The target is a MEKHLA domain-containing protein from the Terrabacteria group; the sequence may represent one domain. The binding site spans an N-terminal helical segment, the loops that follow it, and neighbouring loop, helix and strand residues.

Target sequence: MIIKLYLLDKIKPKITEISFMIPPVPDTNNQFYLGHINLLRQSYERLIGKTFGPKDLTGLSLAQAIYKAPYVVVSHSTEPDPVFNYANLTAQKLFEFPWAEFCQLPSRQSAEVPNQMERQQLLDTVTRKGFIENYQGIRIAKSGRRFWIKNVTVWNLYDTDGIYQGQGAIYSHWETIG

Starting design, a 73-residue, three-helix minibinder: DDDDDEEDEELVREARPVARRARRRLQRAVRSGRFRPGPRTRLAQQAYFMALNSPNARDYLQYAYVFLLLVPD

All structures and binding effects are computational predictions, with no experimental measurements behind them. Each candidate is built on the current lead, initially the starting design, and its changes are discarded unless it becomes the new lead. Changed residues always belong to the binder, and their partners to the target.

## Candidate 1

Binding is assessed for V18Y+R20N+N53Q. V18 rests against target K4 and L7, R20 forms a salt bridge with D161, and N53 contacts Y33 and H36 while hydrogen-bonding to the G35 and H36 backbone. The variant is predicted to bind far less strongly than the current lead. No reliable pose emerges. Asparagine cannot keep the salt bridge, and glutamine may overshoot the backbone partners.

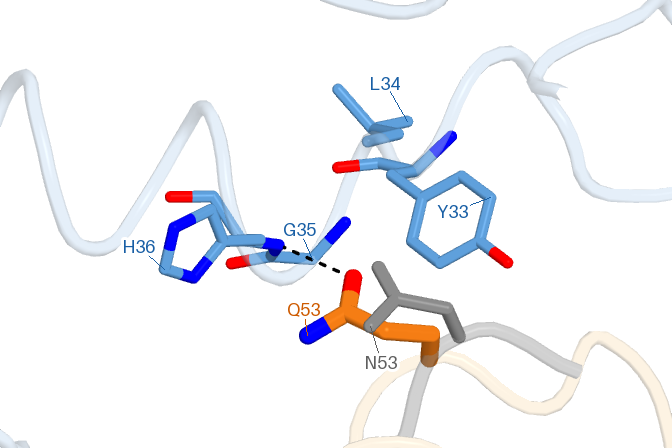
N53Q near target Y33, G35 and H36, with old side chains gray, new ones orange and target residues blue. Throughout, dashed lines are the polar contacts of just the one model drawn; only those that persist from model to model count as bonds in the text.

## Candidate 2

In R23N+Y48F+N53Q, R23 hydrogen-bonds to target T78 and Q165, Y48 grazes Q165, and N53 holds the G35 and H36 backbone. Our screen predicts much weaker binding. The complex is poorly defined, and the recurrence of N53Q casts suspicion on it without isolating it.

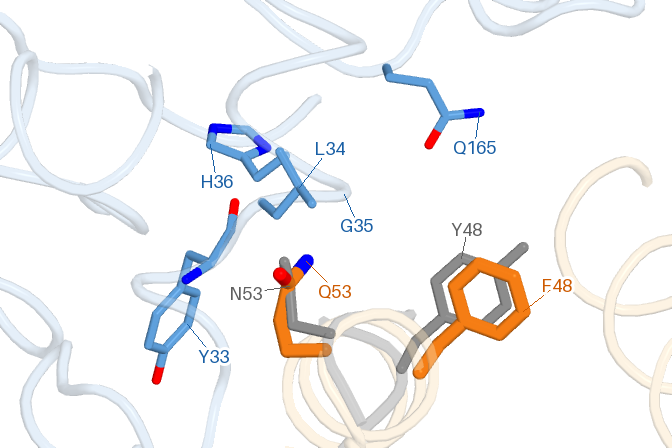
N53Q and Y48F with target Y33, H36 and Q165.

## Candidate 3

Here E7D+M50Q+N53D is examined. E7 pairs with target K14, M50 lies against P23, P24 and Y33, and N53 meets the G35 and H36 backbone. Predicted binding is greatly diminished, with no dependable pose. Aspartate lacks asparagine's side-chain hydrogen-bond donor, and glutamine may be too polar for the proline-rich patch.

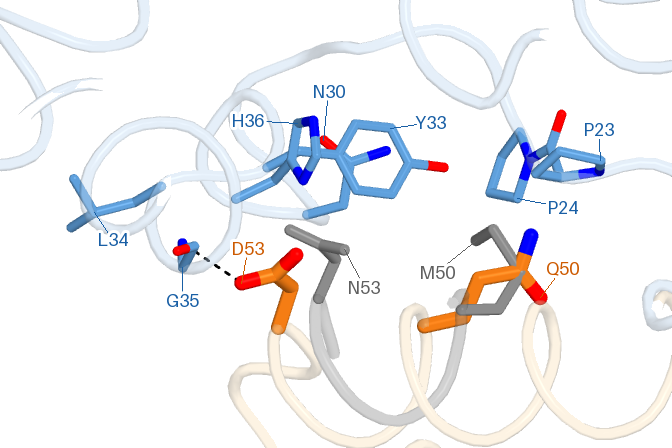
N53D and M50Q with target P23, P24, Y33 and H36.

## Candidate 4

R42A+R58D+Q62K is assessed next. R42 contacts target V83, R58 brushes T16, and Q62 rests on I15. The variant is predicted to bind less strongly than the current lead. A42 and D58 make no lasting contact, K62 only skims I15, and binder E7 loses its packing against K14. Binder Y63 gains target M21, apparently too little to compensate.

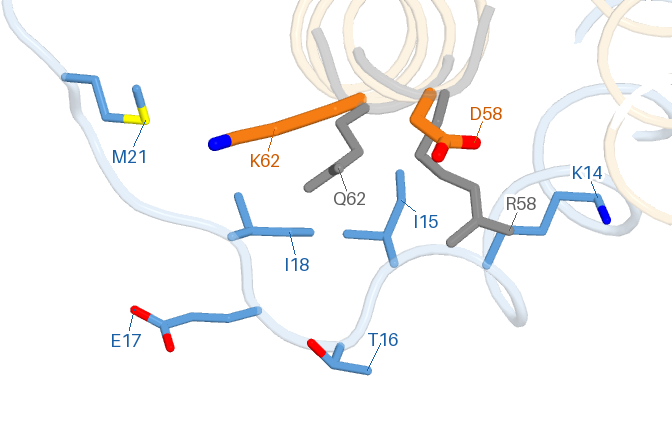
Q62K and R58D with target K14, I15 and T16.

## Candidate 5

Q45L+Q46M+V66P alters Q45, which hydrogen-bonds to target T78, and Q46 and V66, which both touch M21. The screen predicts sharply weakened binding. The binder cannot be placed with confidence, possibly because proline disrupts its third helix.

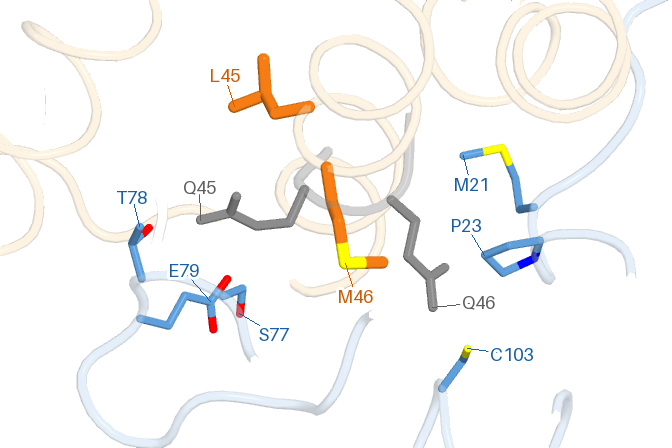
Q46M and Q45L, overlaid on the earlier pose, with target M21 and T78.

## Candidate 6

Here R20P+L43I+L52I is examined. R20 pairs with target D161, L43 contacts M21, and L52 has no stable partner. Predicted binding is severely diminished, and the pose is uncertain. Proline removes the salt bridge and probably distorts the first helix, while β-branched isoleucine suits helices less well than leucine.

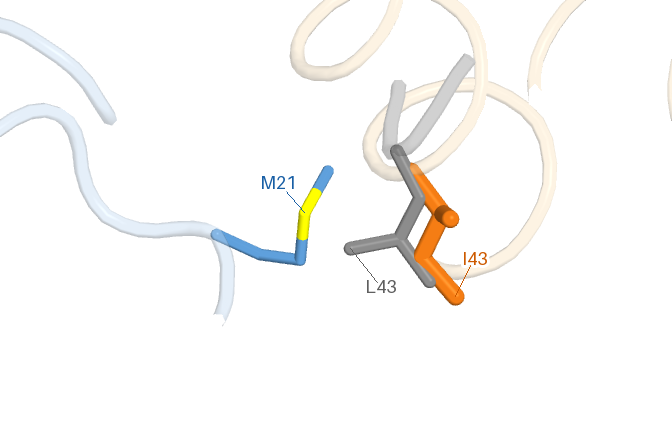
L43I, overlaid on the earlier pose, with target M21.

## Candidate 7

Binding is assessed for L11M+L43F+R58A. L11 lies along target K10 and K14, L43 meets M21, and R58 grazes T16. The variant is expected to bind far less strongly than the current lead. No credible pose results, and the contacts do not explain why.

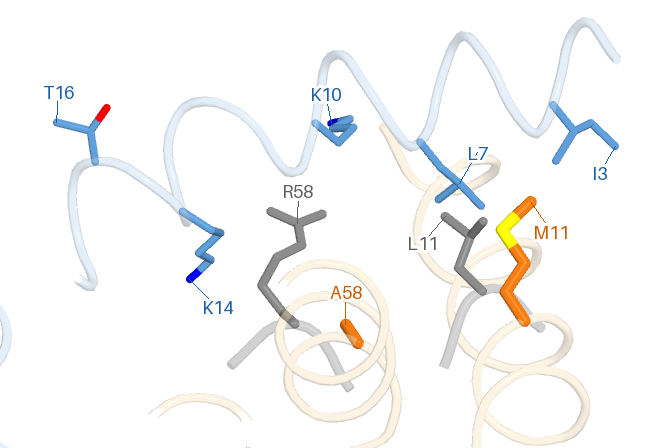
L11M and R58A with target K10, K14 and T16.

## Candidate 8

In F49M+P55E+L69I, F49 nestles against target Y33, H36 and N85, P55 touches Q31, and L69 brushes L8. Our screen predicts much weaker binding. The binder's placement is unresolved; flexible methionine may be a poor substitute for a flat ring among aromatic neighbours.

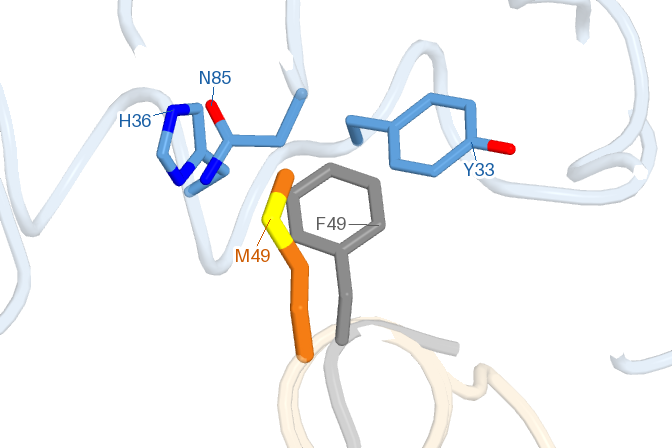
F49M with target Y33, H36 and N85.

## Candidate 9

Here V18Y+R42Y+N53Y is examined. V18 contacts target K4 and L7, R42 contacts V83, and N53 sits against Y33, G35 and H36. Predicted binding is greatly diminished, without a reliable pose. Tyrosine may be too bulky at 18 and, like the other replacements at 53, unable to reproduce asparagine's hydrogen bonds.

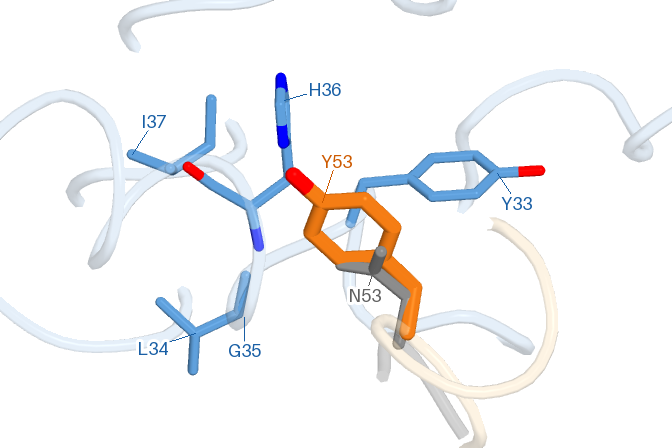
N53Y, overlaid on the earlier pose, with target Y33, G35 and H36.

## Candidate 10

R24L+F49Q+P55Q is assessed. R24 rests on target I163, F49 on Y33, H36 and N85, and P55 on Q31. The variant is predicted to bind much less strongly than the current lead. Its pose is ill-defined, and loss of the ring at 49 is again a plausible cause.

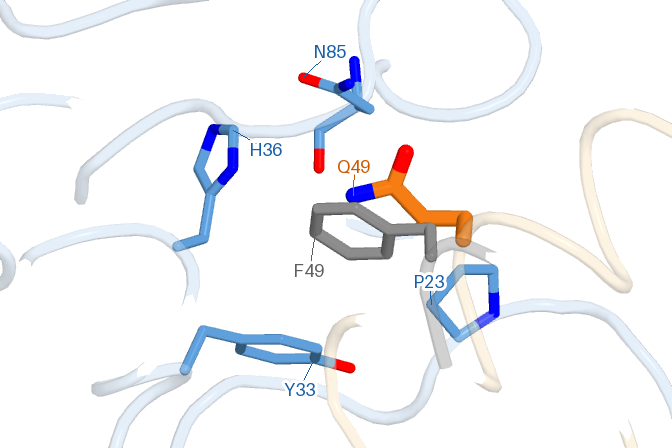
F49Q, overlaid on the earlier pose, with target Y33, H36 and N85.

## Candidate 11

M50Y+L52M+Q62R replaces M50, which covers target P23, P24 and Y33, L52, which has no regular partner, and Q62, which touches I15. The screen predicts essentially unchanged binding. Y50 keeps the same partners, suggesting that this patch accepts a ring as well as methionine. Neither M52 nor R62 holds a contact.

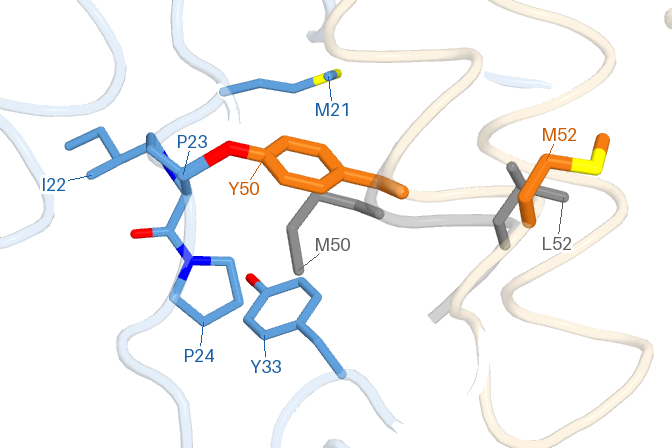
M50Y and L52M with target P23, P24 and Y33.

## Candidate 12

Here E7D+R23Y+Q46R is examined. E7 pairs with target K14, R23 hydrogen-bonds to T78 and Q165, and Q46 touches M21. Predicted binding is largely unaffected. D7 scarcely reaches K14 and Y23 only leans on Q165, but R46 hydrogen-bonds to the M21 and C103 backbone and contacts P23. Binder Q27 and V66 gain target T78 and I18, respectively, so gains may offset losses.

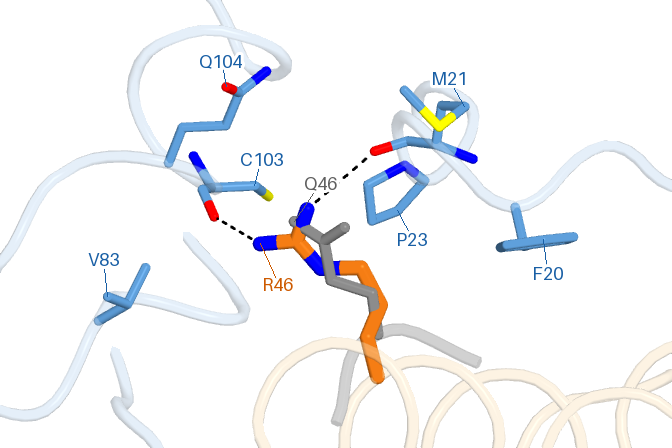
Q46R with target M21, P23 and C103.

## Candidate 13

Binding is assessed for L11G+F49L+L61I. L11 contacts target K10 and K14, F49 contacts Y33, H36 and N85, and L61 meets I11. The variant is predicted to bind far less strongly than the current lead, with no trustworthy pose. Glycine may loosen the first helix, and leucine, although hydrophobic, offers no ring at 49.

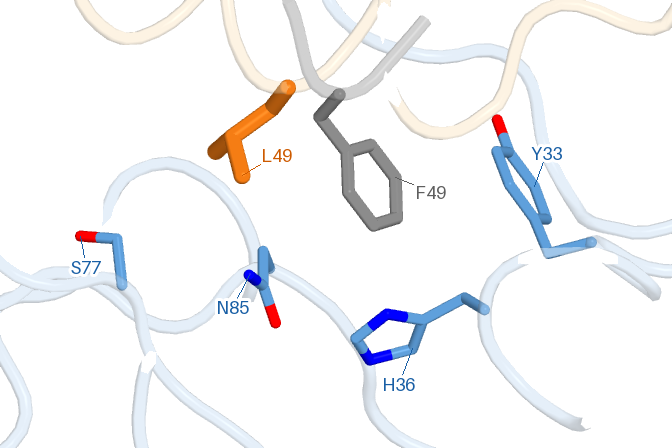
F49L, overlaid on the earlier pose, with target Y33, H36 and N85.

## Candidate 14

In E14Y+Y65Q+L68Y, E14 skims target Y6 and L7, Y65 spans L8, I11, K12 and I15, and L68 contacts K4 and L8, with a backbone hydrogen bond to K4. Our screen predicts weaker binding. The pose is uncertain; glutamine probably cannot cover the broad, mostly nonpolar surface beneath Y65.

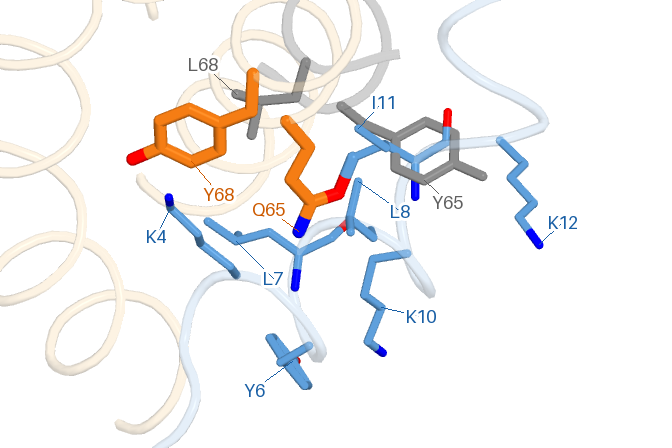
Y65Q and L68Y with target K4, L8, I11 and K12.

## Candidate 15

Here V30L+R42H+P55V is examined. V30 touches target P80, R42 touches V83, and P55 touches Q31. Predicted binding is greatly enhanced, and this candidate becomes the current lead. V55 reaches both N30 and Q31, H42 retains V83, L30 grazes E79 and P80, and binder Q27 now lies against target T78. The wider contact at 55 may help, but these modest differences do not fully explain the gain.

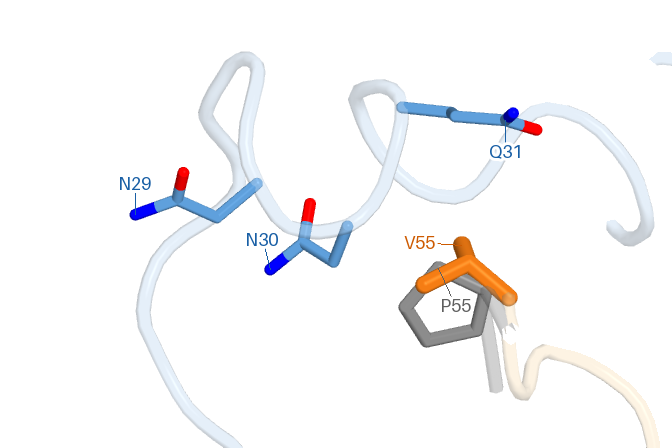
P55V with target N29, N30 and Q31.

## Candidate 16

E14K+A15E+R24N is assessed. E14 lightly touches target Y6 and L7, A15 brushes L7 and I11, and R24 rests on I163. The variant is predicted to bind far less strongly than the current lead. No clear pose is found. Glutamate may place a charge against nonpolar residues, and asparagine may fall short of I163.

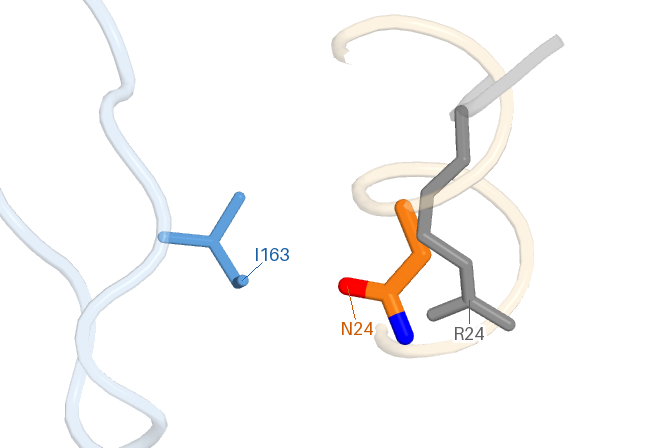
R24N with target I163.

## Candidate 17

In A19L+Q45F+Q62K, A19 has no lasting partner, Q45 hydrogen-bonds to target T78, and Q62 contacts I15. The screen predicts stronger binding, making this the current lead. F45 lies across T78 and E79, L19 remains uninvolved, and K62 grazes I11 and P13. The pose shifts: binder E10 meets target I3 and binder E14 pairs with K4, while binder E7 and D8 lose contacts with K14. The ring's broader packing may contribute, though its effect is not isolated.

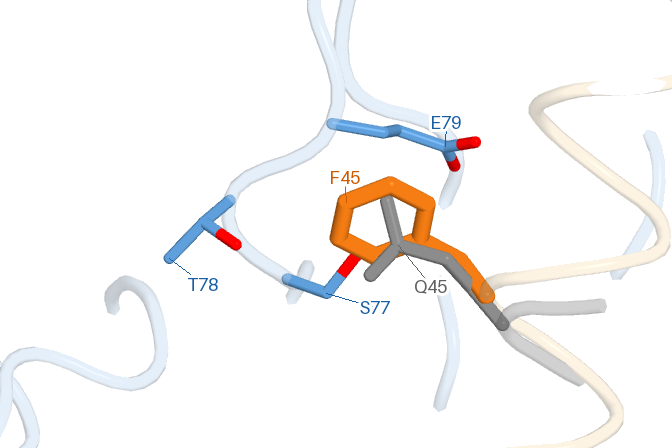
Q45F with target S77, T78 and E79.

## Candidate 18

Here L52M+L69K+V71T is examined. L52 brushes target Q165, L69 contacts I18, and V71 has no stable partner. Predicted binding is enhanced, and the candidate becomes the current lead. T71 hydrogen-bonds to K4 through both backbone and side chain, K69 rests on L8, and M52 makes no sustained contact. The pose shifts again, restoring the salt bridges of binder E7 and D8 to K14 and releasing the E10 and E14 contacts. Threonine's hydroxyl plausibly helps anchor the binder's tail.

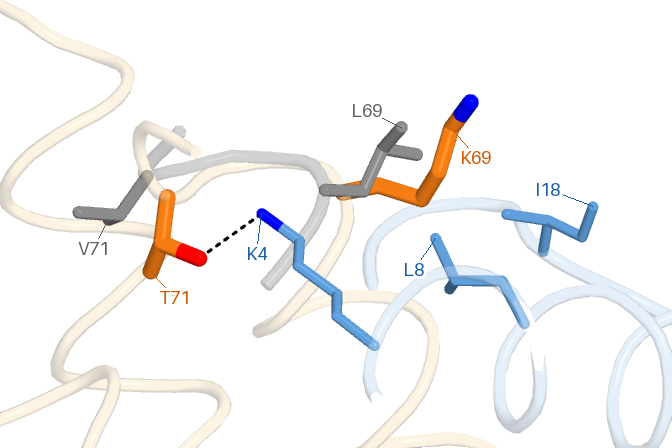
L69K and V71T with target K4, L8 and I18.

## The resulting design

Candidate 18 is the best overall, with a confidently modelled interface and far stronger predicted binding than the starting design. It carries A19L+V30L+R42H+Q45F+L52M+P55V+Q62K+L69K+V71T.

Final sequence: DDDDDEEDEELVREARPVLRRARRRLQRALRSGRFRPGPRTHLAFQAYFMAMNSVNARDYLKYAYVFLKLTPD

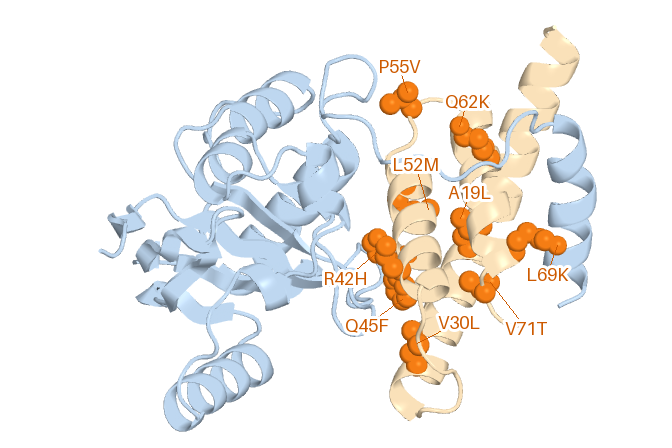
The final complex, with the target pale blue, the binder pale orange and changed side chains as orange spheres.

## What the predictions favor

Because changes always come in groups, preferences at single positions are inferences. At the centre, the predictions favor aromatic F49 against target Y33 and H36, and the short amide of N53 at the H36 backbone; every candidate replacing either has much weaker predicted binding. Position 50 suits methionine or tyrosine over target P23 and P24.

Along the target's N-terminal segment, the predictions favor nonpolar surface from binder L11, V18, L61, Y65 and L68, acidic residues at 7 and 8 facing K14, and T71 and D73 engaging K4. Across the interface, binder R20 pairs with target D161 and R24 covers I163. The improving candidates add L30, H42 and F45 around target T78 to V83, and V55 beside N30 and Q31.

The predictions argue against proline or glycine within the helices, a bulky ring at 18, glutamine at 50 or 65, and charge at 15. Above all, they favor keeping F49 and N53 and refining the contacts around them.